Q: What surface does this nanobody cover on its target, a DUF2283 domain-containing protein from Planctomycetaceae?

The target sequence is: MKFVRYNDQVAVIVKSGQELLAENPGSDLDNHLGLWFGEVNEAGRPIVYTIPEEHVDAAETVSPIYQH

The starting nanobody is: QVQLVESGGGSVQAGGSLRLSCAASGNISDFFLVGWFRQAPGKEREGVAALFPAYGKAYYADSVKGRFTVSLDNAKNTVYLQMNSLKPEDTALYYCAATRDFTSGSIYSEEAYSYWGQGTQVTVSA

Predicted complex (target, then binder):
């Protein structure tokens, strides 16, 4: 599980830029990430945000505070 | 290798409460999701609750929302399902499930989960 920080929120990388580009041929999404902030829709499907890679910072694995 | 073992099932009258436990052999905080499923006789297995341990965030199907609560005890490496205001239609075999991987499918769908316990029976009498 790979975590990043975006606007002081921790998110999980769930799609690479390569995966985003494959799903959207001709886009510029190869320099983006699919991020999940723990939100689901009413059907229980994760809501994924496409964020430019340059706008995220590395985060370490889950801190102890998230393991309670 | 991951093993999940459910416990705490039993019989109770309608309106009663039970707490189920899911003990993991691996570090439970390493899972992406831990889910609770149930299968009533003659029905498909359905997801009722899930936990994202990294955030400590829980999710509930509409049928159990407000009555069921998921929690994590990291020291015991155990996830709990607290079931309150039980109804006869909650009668089912309850399963704990987990996955290390994200899927784009529903967190209430069996296909989202890679590891499964053997189940514990819950019976709610009218």
């Amino acid at each position: 599980m790979k975590f990043v920080r975006y606007n002081d929120q921790v998110a999980v990388i769930v799609k690479s830029g390569q995966e985003l580009l494959a799903e959207n041929p001709g886009s510029d999404l190869d320099n983006h990430l699919g991020l999940w902030f723990g939100e689901v829709n009413e059907a229980g499907r994760p809501i994924v945000y496409t964020i430019p890679e340059e706008h995220v910072d590395a985060a370490e694995t889950v801190s102890p505070i998230y393991q309670h | 290798q991951v093993q999940l073992v459910e416990s705490g099932g039993g019989s109770v009258q309608a309106g009663g409460s039970l707490r189920l436990s899911c003990a993991a052999s691996g570090n439970i905080s390493d899972f992406f999701l831990v889910g609770w499923f149930r299968q009533a006789p003659g029905k498909e297995r359905e997801g009722v609750a899930a936990l994202f341990p990294a955030y400590g965030k829980a999710y509930y199907a509409d049928s159990v929302k407000g009555r069921f609560t998921v929690s994590l005890d990291n020291a015991k490496n155990t996830v709990y399902l607290q079931m309150n205001s039980l109804k006869p239609e909650d009668t089912a075999l309850y399963y704990c499930a987990a996955t290390r991987d994200f899927t784009s499918g529903s967190i209430y769908s069996e296909e989202a989960y890679s590891y499964w316990g053997q189940g514990t029976q819950v019976t709610v009498s009218a």

A: It covers a largely hydrophobic patch of target strands, including F3, V12, V14 and W36, and the adjoining loop from F37 to V48. The binder's CDR2 lies around target V12 and G38, while CDR3 follows the loop past target G44 and P46. Numbering is sequential along each chain, with no antibody scheme. All structures and binding effects here, however plausible, are computed and not measured.

Q: Each design changes the template, the best binder so far. What does F52Y/Y59R/S106G do to the starting one?

A: Binder F52 and Y59 both lie against target W36 and G38, and Y59 and S106 hydrogen-bond to the target backbone. The design is predicted to bind far more weakly, with no reliable placement on the target. Adding polar groups over a hydrophobic patch may be costly, but no single change can be blamed.

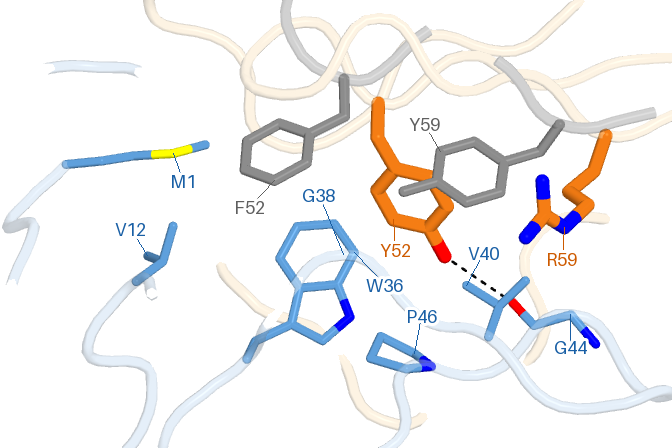
F52Y and Y59R near target V12, W36, G38 and V40, with old side chains gray, new ones orange and target residues blue. Throughout, dashed lines are the polar contacts of just the one model drawn; the text follows the consensus of the predictions, so the two can differ.

Q: What about F32L/Y59P/Y108S?

A: These binder rings rest on target M1 and V12, on W36, G38 and V40, and on G44, respectively. Replacing them is predicted to destabilize the complex severely. The binding mode becomes uncertain, plausibly because so much aromatic surface goes at once.

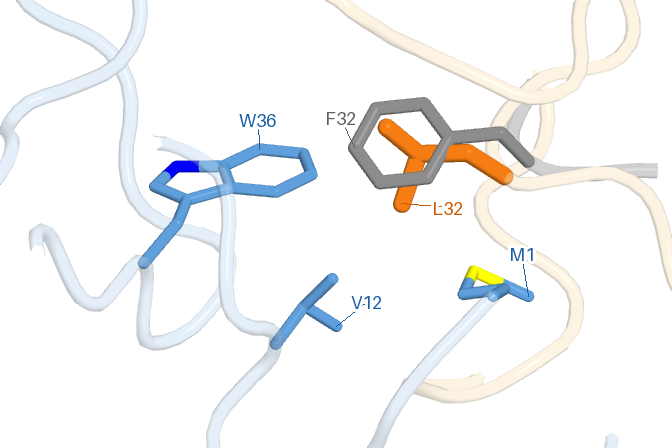
F32L beside target M1, V12 and W36.

Q: And A54Q/Y55I/S106E?

A: Binder A54 touches target F3. Y55 meets target F37, G38 and Y66 and hydrogen-bonds to the V10 backbone, while S106 bonds to the A43 backbone. The set is predicted to diminish binding. The binder shifts, bringing Q54 to target M1 and I55 to W36 and G38. E106 forms a salt bridge with target R45, which apparently cannot offset the lost hydrogen bonds and altered packing.

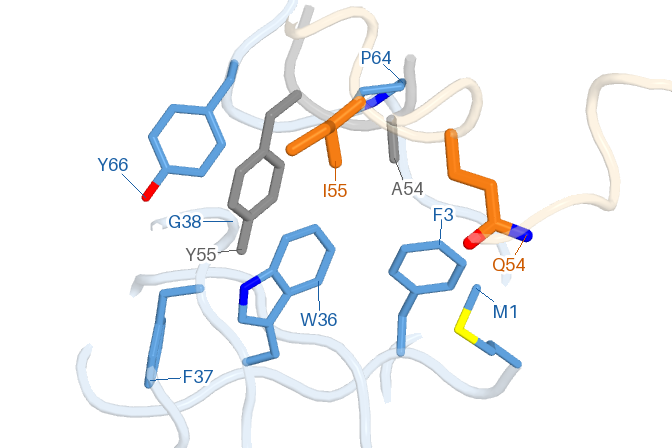
Y55I and A54Q among target M1, F3, W36 and G38.

Q: How does D30G/P53S/T103I fare?

A: The original residues only graze target M1, Y66 and P46, respectively. This design is predicted to bind more weakly. I103 now leans on target P46, while G30 and S53 make no lasting contact. The contacts don't explain the drop, though gaining glycine and losing proline might loosen the binder's loops.

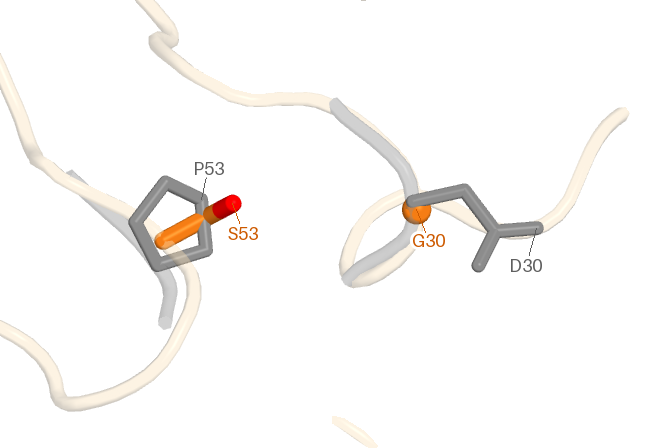
P53S and D30G, with the old binder overlaid on the new pose and no target residue near enough to draw.

Q: What happens with G105N/S106F in CDR3?

A: Binder G105 skims target G44, R45 and P46, and S106 hydrogen-bonds to the A43 backbone. The pair is predicted to diminish binding sharply, and no dependable pose emerges. A large ring in place of serine may crowd this turn of the target.

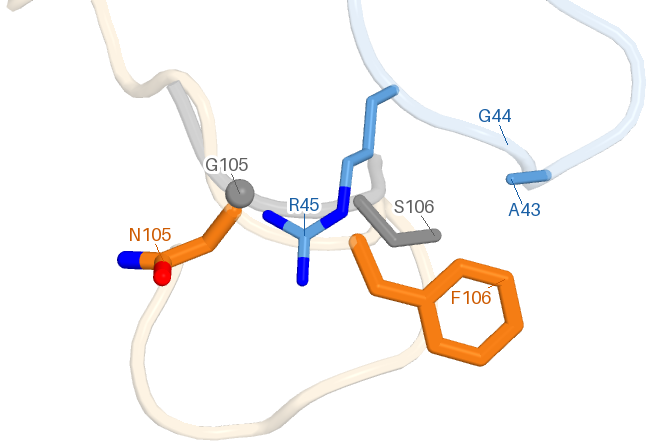
S106F and G105N by target A43, G44 and R45.

Q: What of D30W/Y59N/G105Y?

A: Binder D30 and G105 are peripheral, whereas Y59 covers target W36, G38 and V40. The changes are predicted to destabilize the complex. N59 keeps only target V40, W30 finds no stable partner, and Y105 still just brushes the target. The new rings seem unable to repay the one lost at 59.

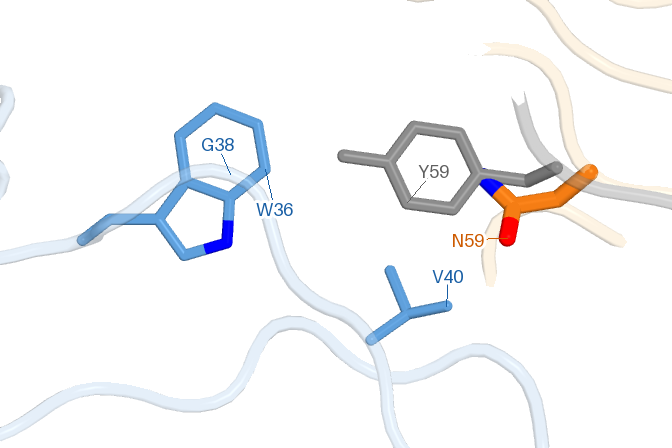
Y59N facing target W36, G38 and V40.

Q: Where does S29T/Y55W/S104D lead?

A: Binder S29 has no regular partner, Y55 sits by target V10, F37, G38 and Y66, and S104 grazes R45 and P46. The design is predicted to bind more weakly. W55 spreads across target F3, A11, V12 and W36 to G38, and D104 forms no salt bridge. Meanwhile binder F102 loses target V14 and V48, so the larger ring may gain its contacts at CDR3's expense.

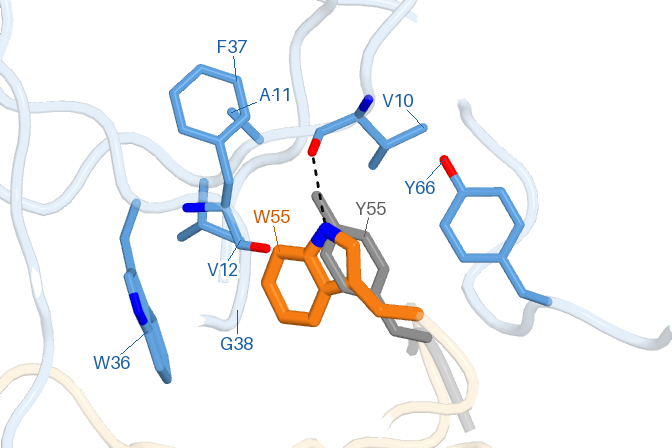
Y55W among target V10, A11, V12, W36 and F37.

Q: And G56K/T103V?

A: Binder G56 lightly touches target Y66, as T103 does P46. Together the changes are predicted to diminish binding. V103 settles against target P46 and K56 adds little, while binder F32 loses target V12 and F52 loses G38. These small shifts leave the cause unclear.

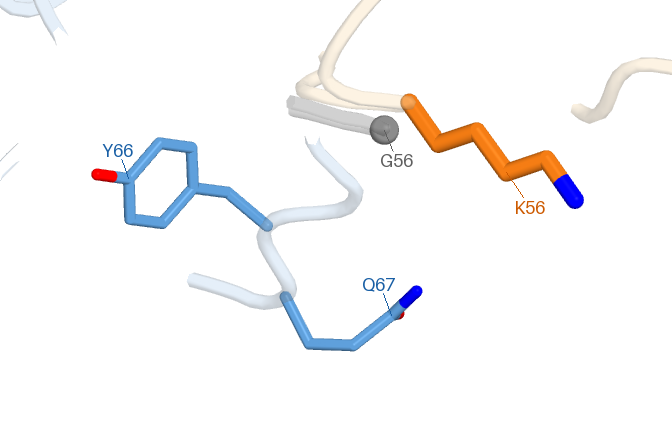
G56K near target Y66 and Q67.

Q: What does S104D/G105I/I107V do?

A: Binder S104 and G105 skim the target around R45. I107 rests on target V40, G44 and P46, with a main-chain hydrogen bond to G44. This design is predicted to bind more tightly and becomes the template. D104 forms a salt bridge with target K15 and a backbone hydrogen bond to R45. V107 keeps the G44 bond, I105 remains peripheral, and binder Y108 gains target A43. An acid suits this basic edge, but S104D also appeared in a weaker design, so the combination may matter.

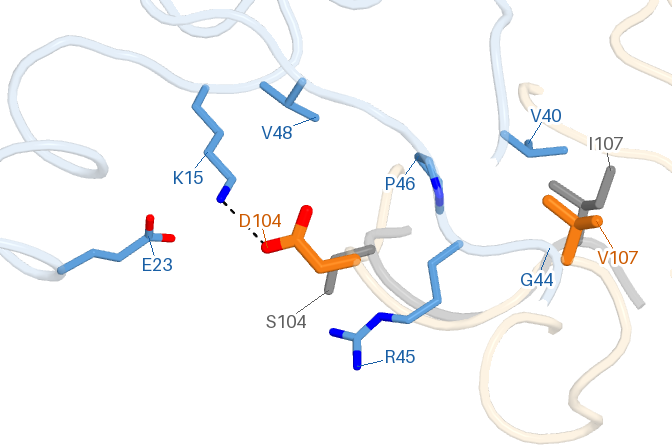
I107V and S104D near target K15, G44, R45 and P46.

Q: On that template, what about G56I/F102H?

A: Binder G56 is marginal, but F102 nestles among target V14, W36, P46 and V48. The pair is predicted to destabilize the complex greatly. I56 reaches target I65, while H102 keeps V14 but turns toward M1 and the I13 backbone. A polar ring probably suits that hydrophobic hollow poorly.

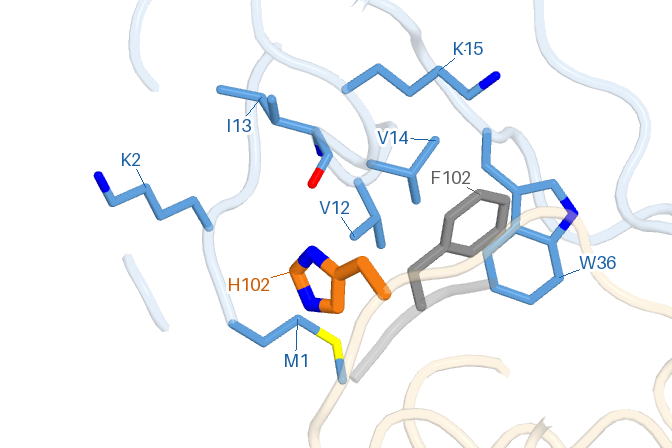
F102H near target M1, I13, V14 and W36.

Q: How about K57R/Y59F?

A: Binder K57 brushes target G38 and Q67, and Y59 both covers G38 and hydrogen-bonds to its backbone. Binding is predicted to stay about the same, so the template stands. F59 keeps the ring contacts with target W36, G38 and V40, and R57 now bonds to the G38 backbone. The hydroxyl at 59 looks dispensable, at least with arginine standing in.

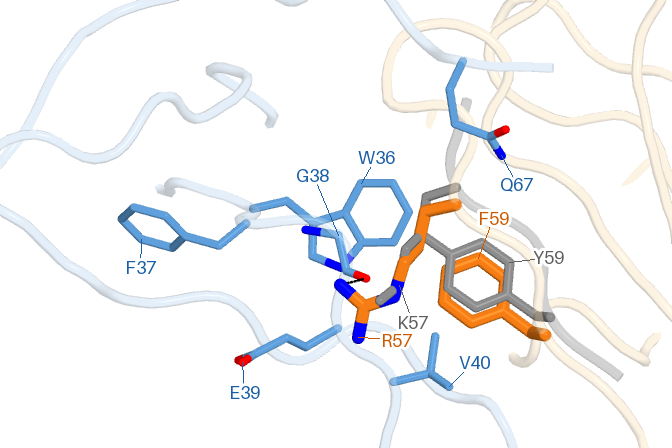
Y59F and K57R around target W36, G38 and V40.

Q: What follows from F102Y/S106E?

A: Binder F102 occupies its hydrophobic hollow, and S106 meets target A43 and G44. The design is predicted to bind more weakly. Y102 loses target W36. E106 lies along target A43 to R45 without serine's hydrogen bond, and binder D104 switches from target K15 to R45. Either the added hydroxyl or the longer side chain at 106 could be responsible.

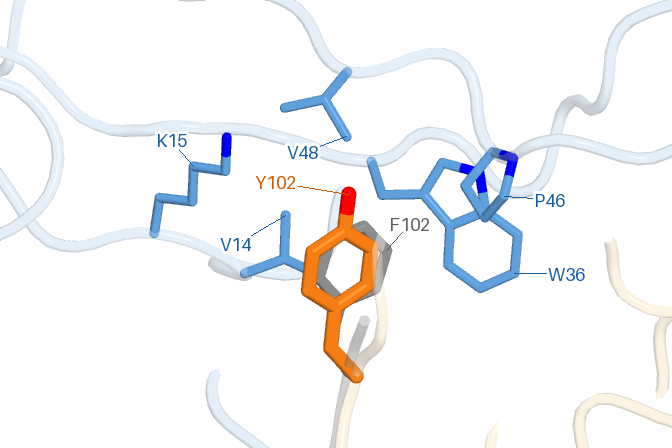
F102Y among target V14, W36, P46 and V48.

Q: And K57H/D104I?

A: Binder K57 has only fleeting contacts, while D104 pairs with target K15. These changes are predicted to diminish binding greatly. I104 keeps the backbone bond to target R45 but cannot form a salt bridge. H57 moves onto target G38, and binder Y59 loses W36 and G38. A hydrophobic residue beside basic ones and the disturbance of Y59 may both contribute.

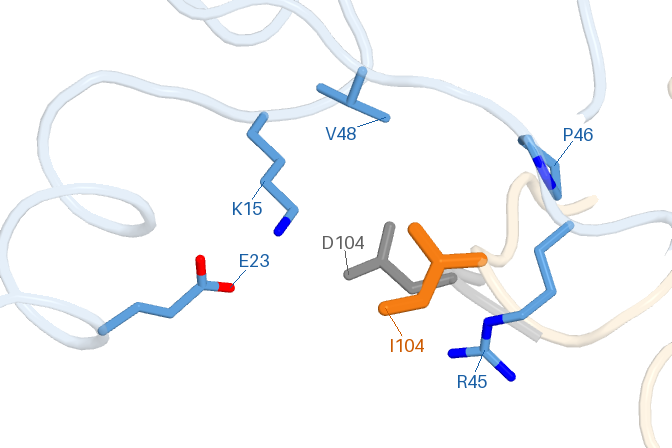
D104I near target K15, R45 and P46.

Q: What is the effect of A54S/Y108D?

A: Binder A54 touches target F3, and Y108 lies over A43 and G44. The design is predicted to bind much more weakly, and its position on the target is unresolved. Both changes put polar groups where nonpolar surface made contact, a possible reason.

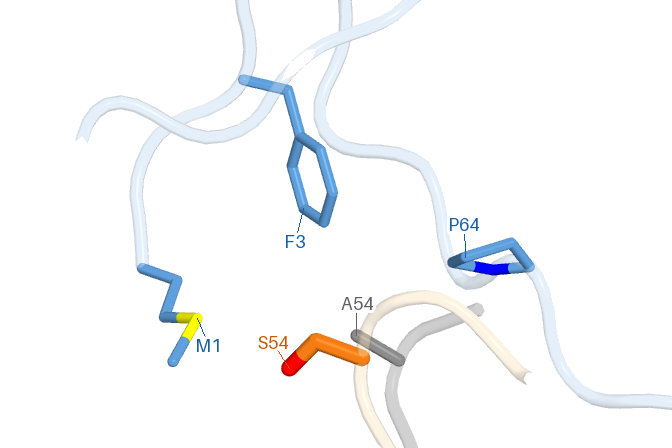
A54S beside target M1, F3 and P64.

Q: What about F52V/S106G/Y108W?

A: In this template, binder F52 contacts target M1, V12 and W36, while S106 and Y108 meet A43 and G44. Predicted binding is essentially unchanged, and the template stays. V52 touches target W36 and G38, while G106 and W108 make only glancing contact. Binder Y55 gains hydrogen bonds to the target backbone at V12 and W36, perhaps compensating. Evidently a design can manage without serine's hydrogen bond at 106.

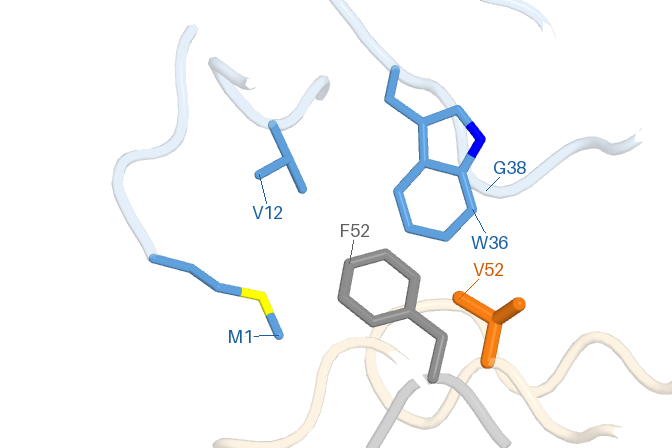
F52V near target M1, V12, W36 and G38.

Q: How does Y55V/D104S compare?

A: Binder Y55 now rests on target F3, V12 and V62 and bonds to the backbone of V10 and A11, while D104 pairs with K15. The pair is predicted to leave binding about level, and is not kept. V55 has no persistent contact, and S104 retains just the backbone bond to target R45. Binder F32 regains target V12 and F52 regains G38, which may help. Neither the tyrosine nor the salt bridge seems indispensable.

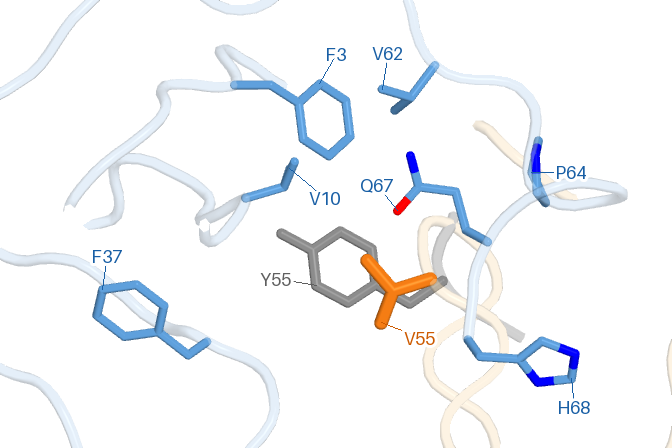
Y55V near target F3, V10, F37 and V62.

Q: And F31I/S106Q?

A: Binder F31 grazes target M1, and S106 bonds to the A43 backbone. The changes are predicted to destabilize the complex substantially. I31 stays marginal, Q106 stretches along target A43 to R45 without that bond, and binder D104 again trades target K15 for R45. This resembles E106 and suggests that long side chains fit badly here, though F31I may contribute.

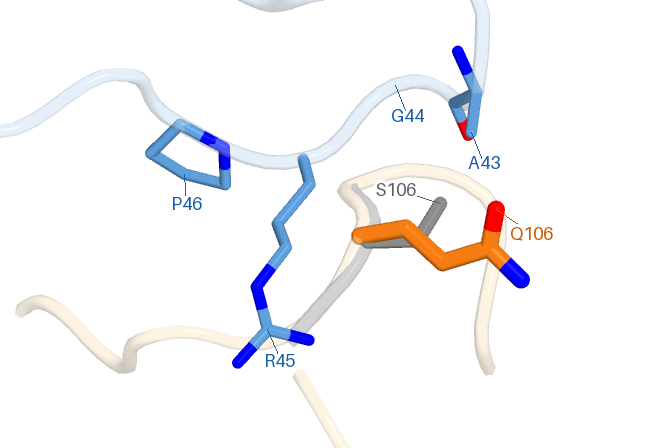
S106Q along target A43, G44, R45 and P46.

Q: What does Y55K/F102L give?

A: Binder Y55 lies by target F3 and V12, and F102 spans V14, W36, P46 and V48. The design is predicted to bind far more weakly. K55 bonds to the target backbone at V10 and F37 but leaves F3 and V12. L102 touches target V12, V14 and W36, giving up P46 and V48. A charge in a hydrophobic spot and leucine's shorter reach are both plausible causes.

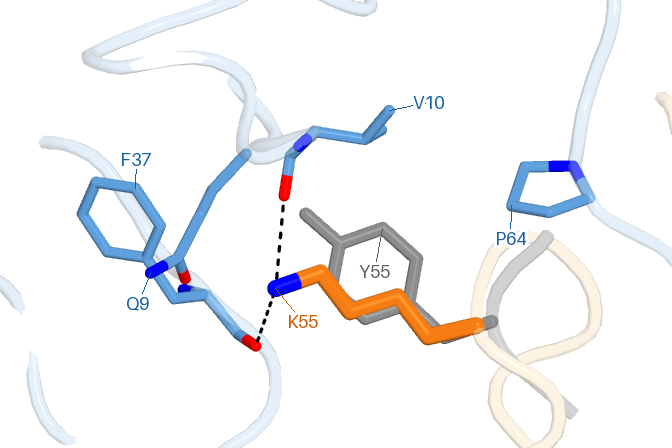
Y55K near target Q9, V10 and F37, with the old binder overlaid on the new pose.

Q: What about Y55F/T103A?

A: Binder Y55 hydrogen-bonds to the backbone of target V10 and A11, while T103 has no consistent partner. The pair is predicted to boost binding and becomes the template. F55 loses those bonds but fits against target F3, V10, A11, V12 and F37, and binder F52 and K57 gain G38. A103 stays clear of the target. A purely nonpolar ring may seat better here, though T103A could help indirectly.

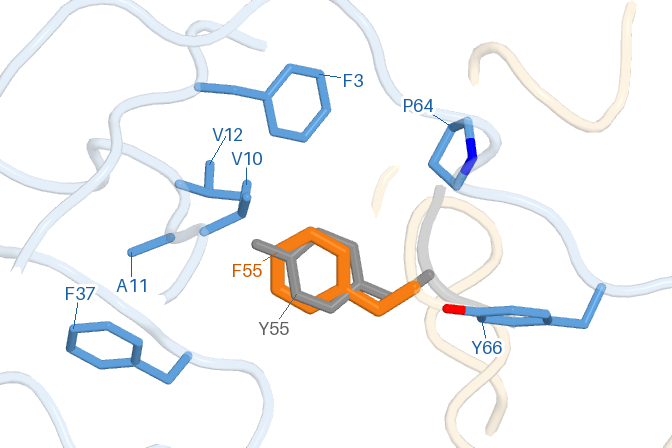
Y55F among target F3, V10, A11, V12 and F37.

Q: Which design is best overall?

A: That one, which carries Y55F/T103A/S104D/G105I/I107V. It is predicted to bind much more tightly than the start, with a confidently modelled interface.

Its sequence is: QVQLVESGGGSVQAGGSLRLSCAASGNISDFFLVGWFRQAPGKEREGVAALFPAFGKAYYADSVKGRFTVSLDNAKNTVYLQMNSLKPEDTALYYCAATRDFADISVYSEEAYSYWGQGTQVTVSA

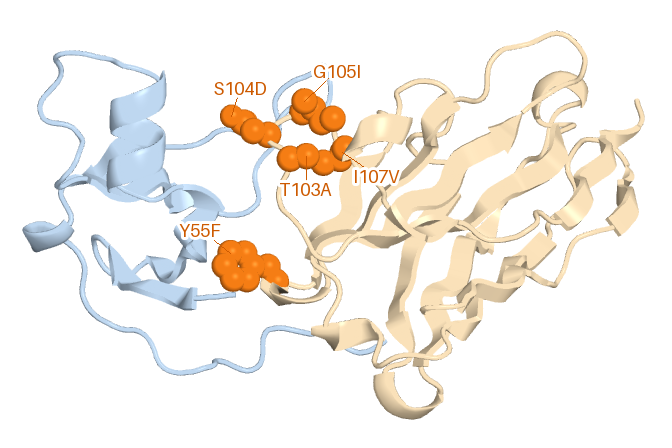
The whole final complex, with the target pale blue, the binder pale orange and side chains that differ from the start as orange spheres.

Q: So what does this target want from a binder?

A: The predictions favor hydrophobic coverage with charge at the edges, though changes came in groups and individual roles are inferred. Binder F32, F52, A54 and F55 cover the target around M1, F3, V12 and W36. Phenylalanine is favored at 55, and at 102, where it meets target V14, P46 and V48. Position 59 suits tyrosine or phenylalanine over target W36, G38 and V40.

At the edges, binder D104 pairs with target K15 and R45, and K57 with E39. The target turn at A43 and G44 favors a small residue at 106, a main-chain hydrogen bond from 107 and an aromatic at 108.

The predictions argue against bulk at 106, losing the ring at 59 or 108, replacing F102, lysine at 55 and isoleucine at 104. They also warn against judging by added contacts, since a design can gain them in one place and still be predicted to bind more weakly.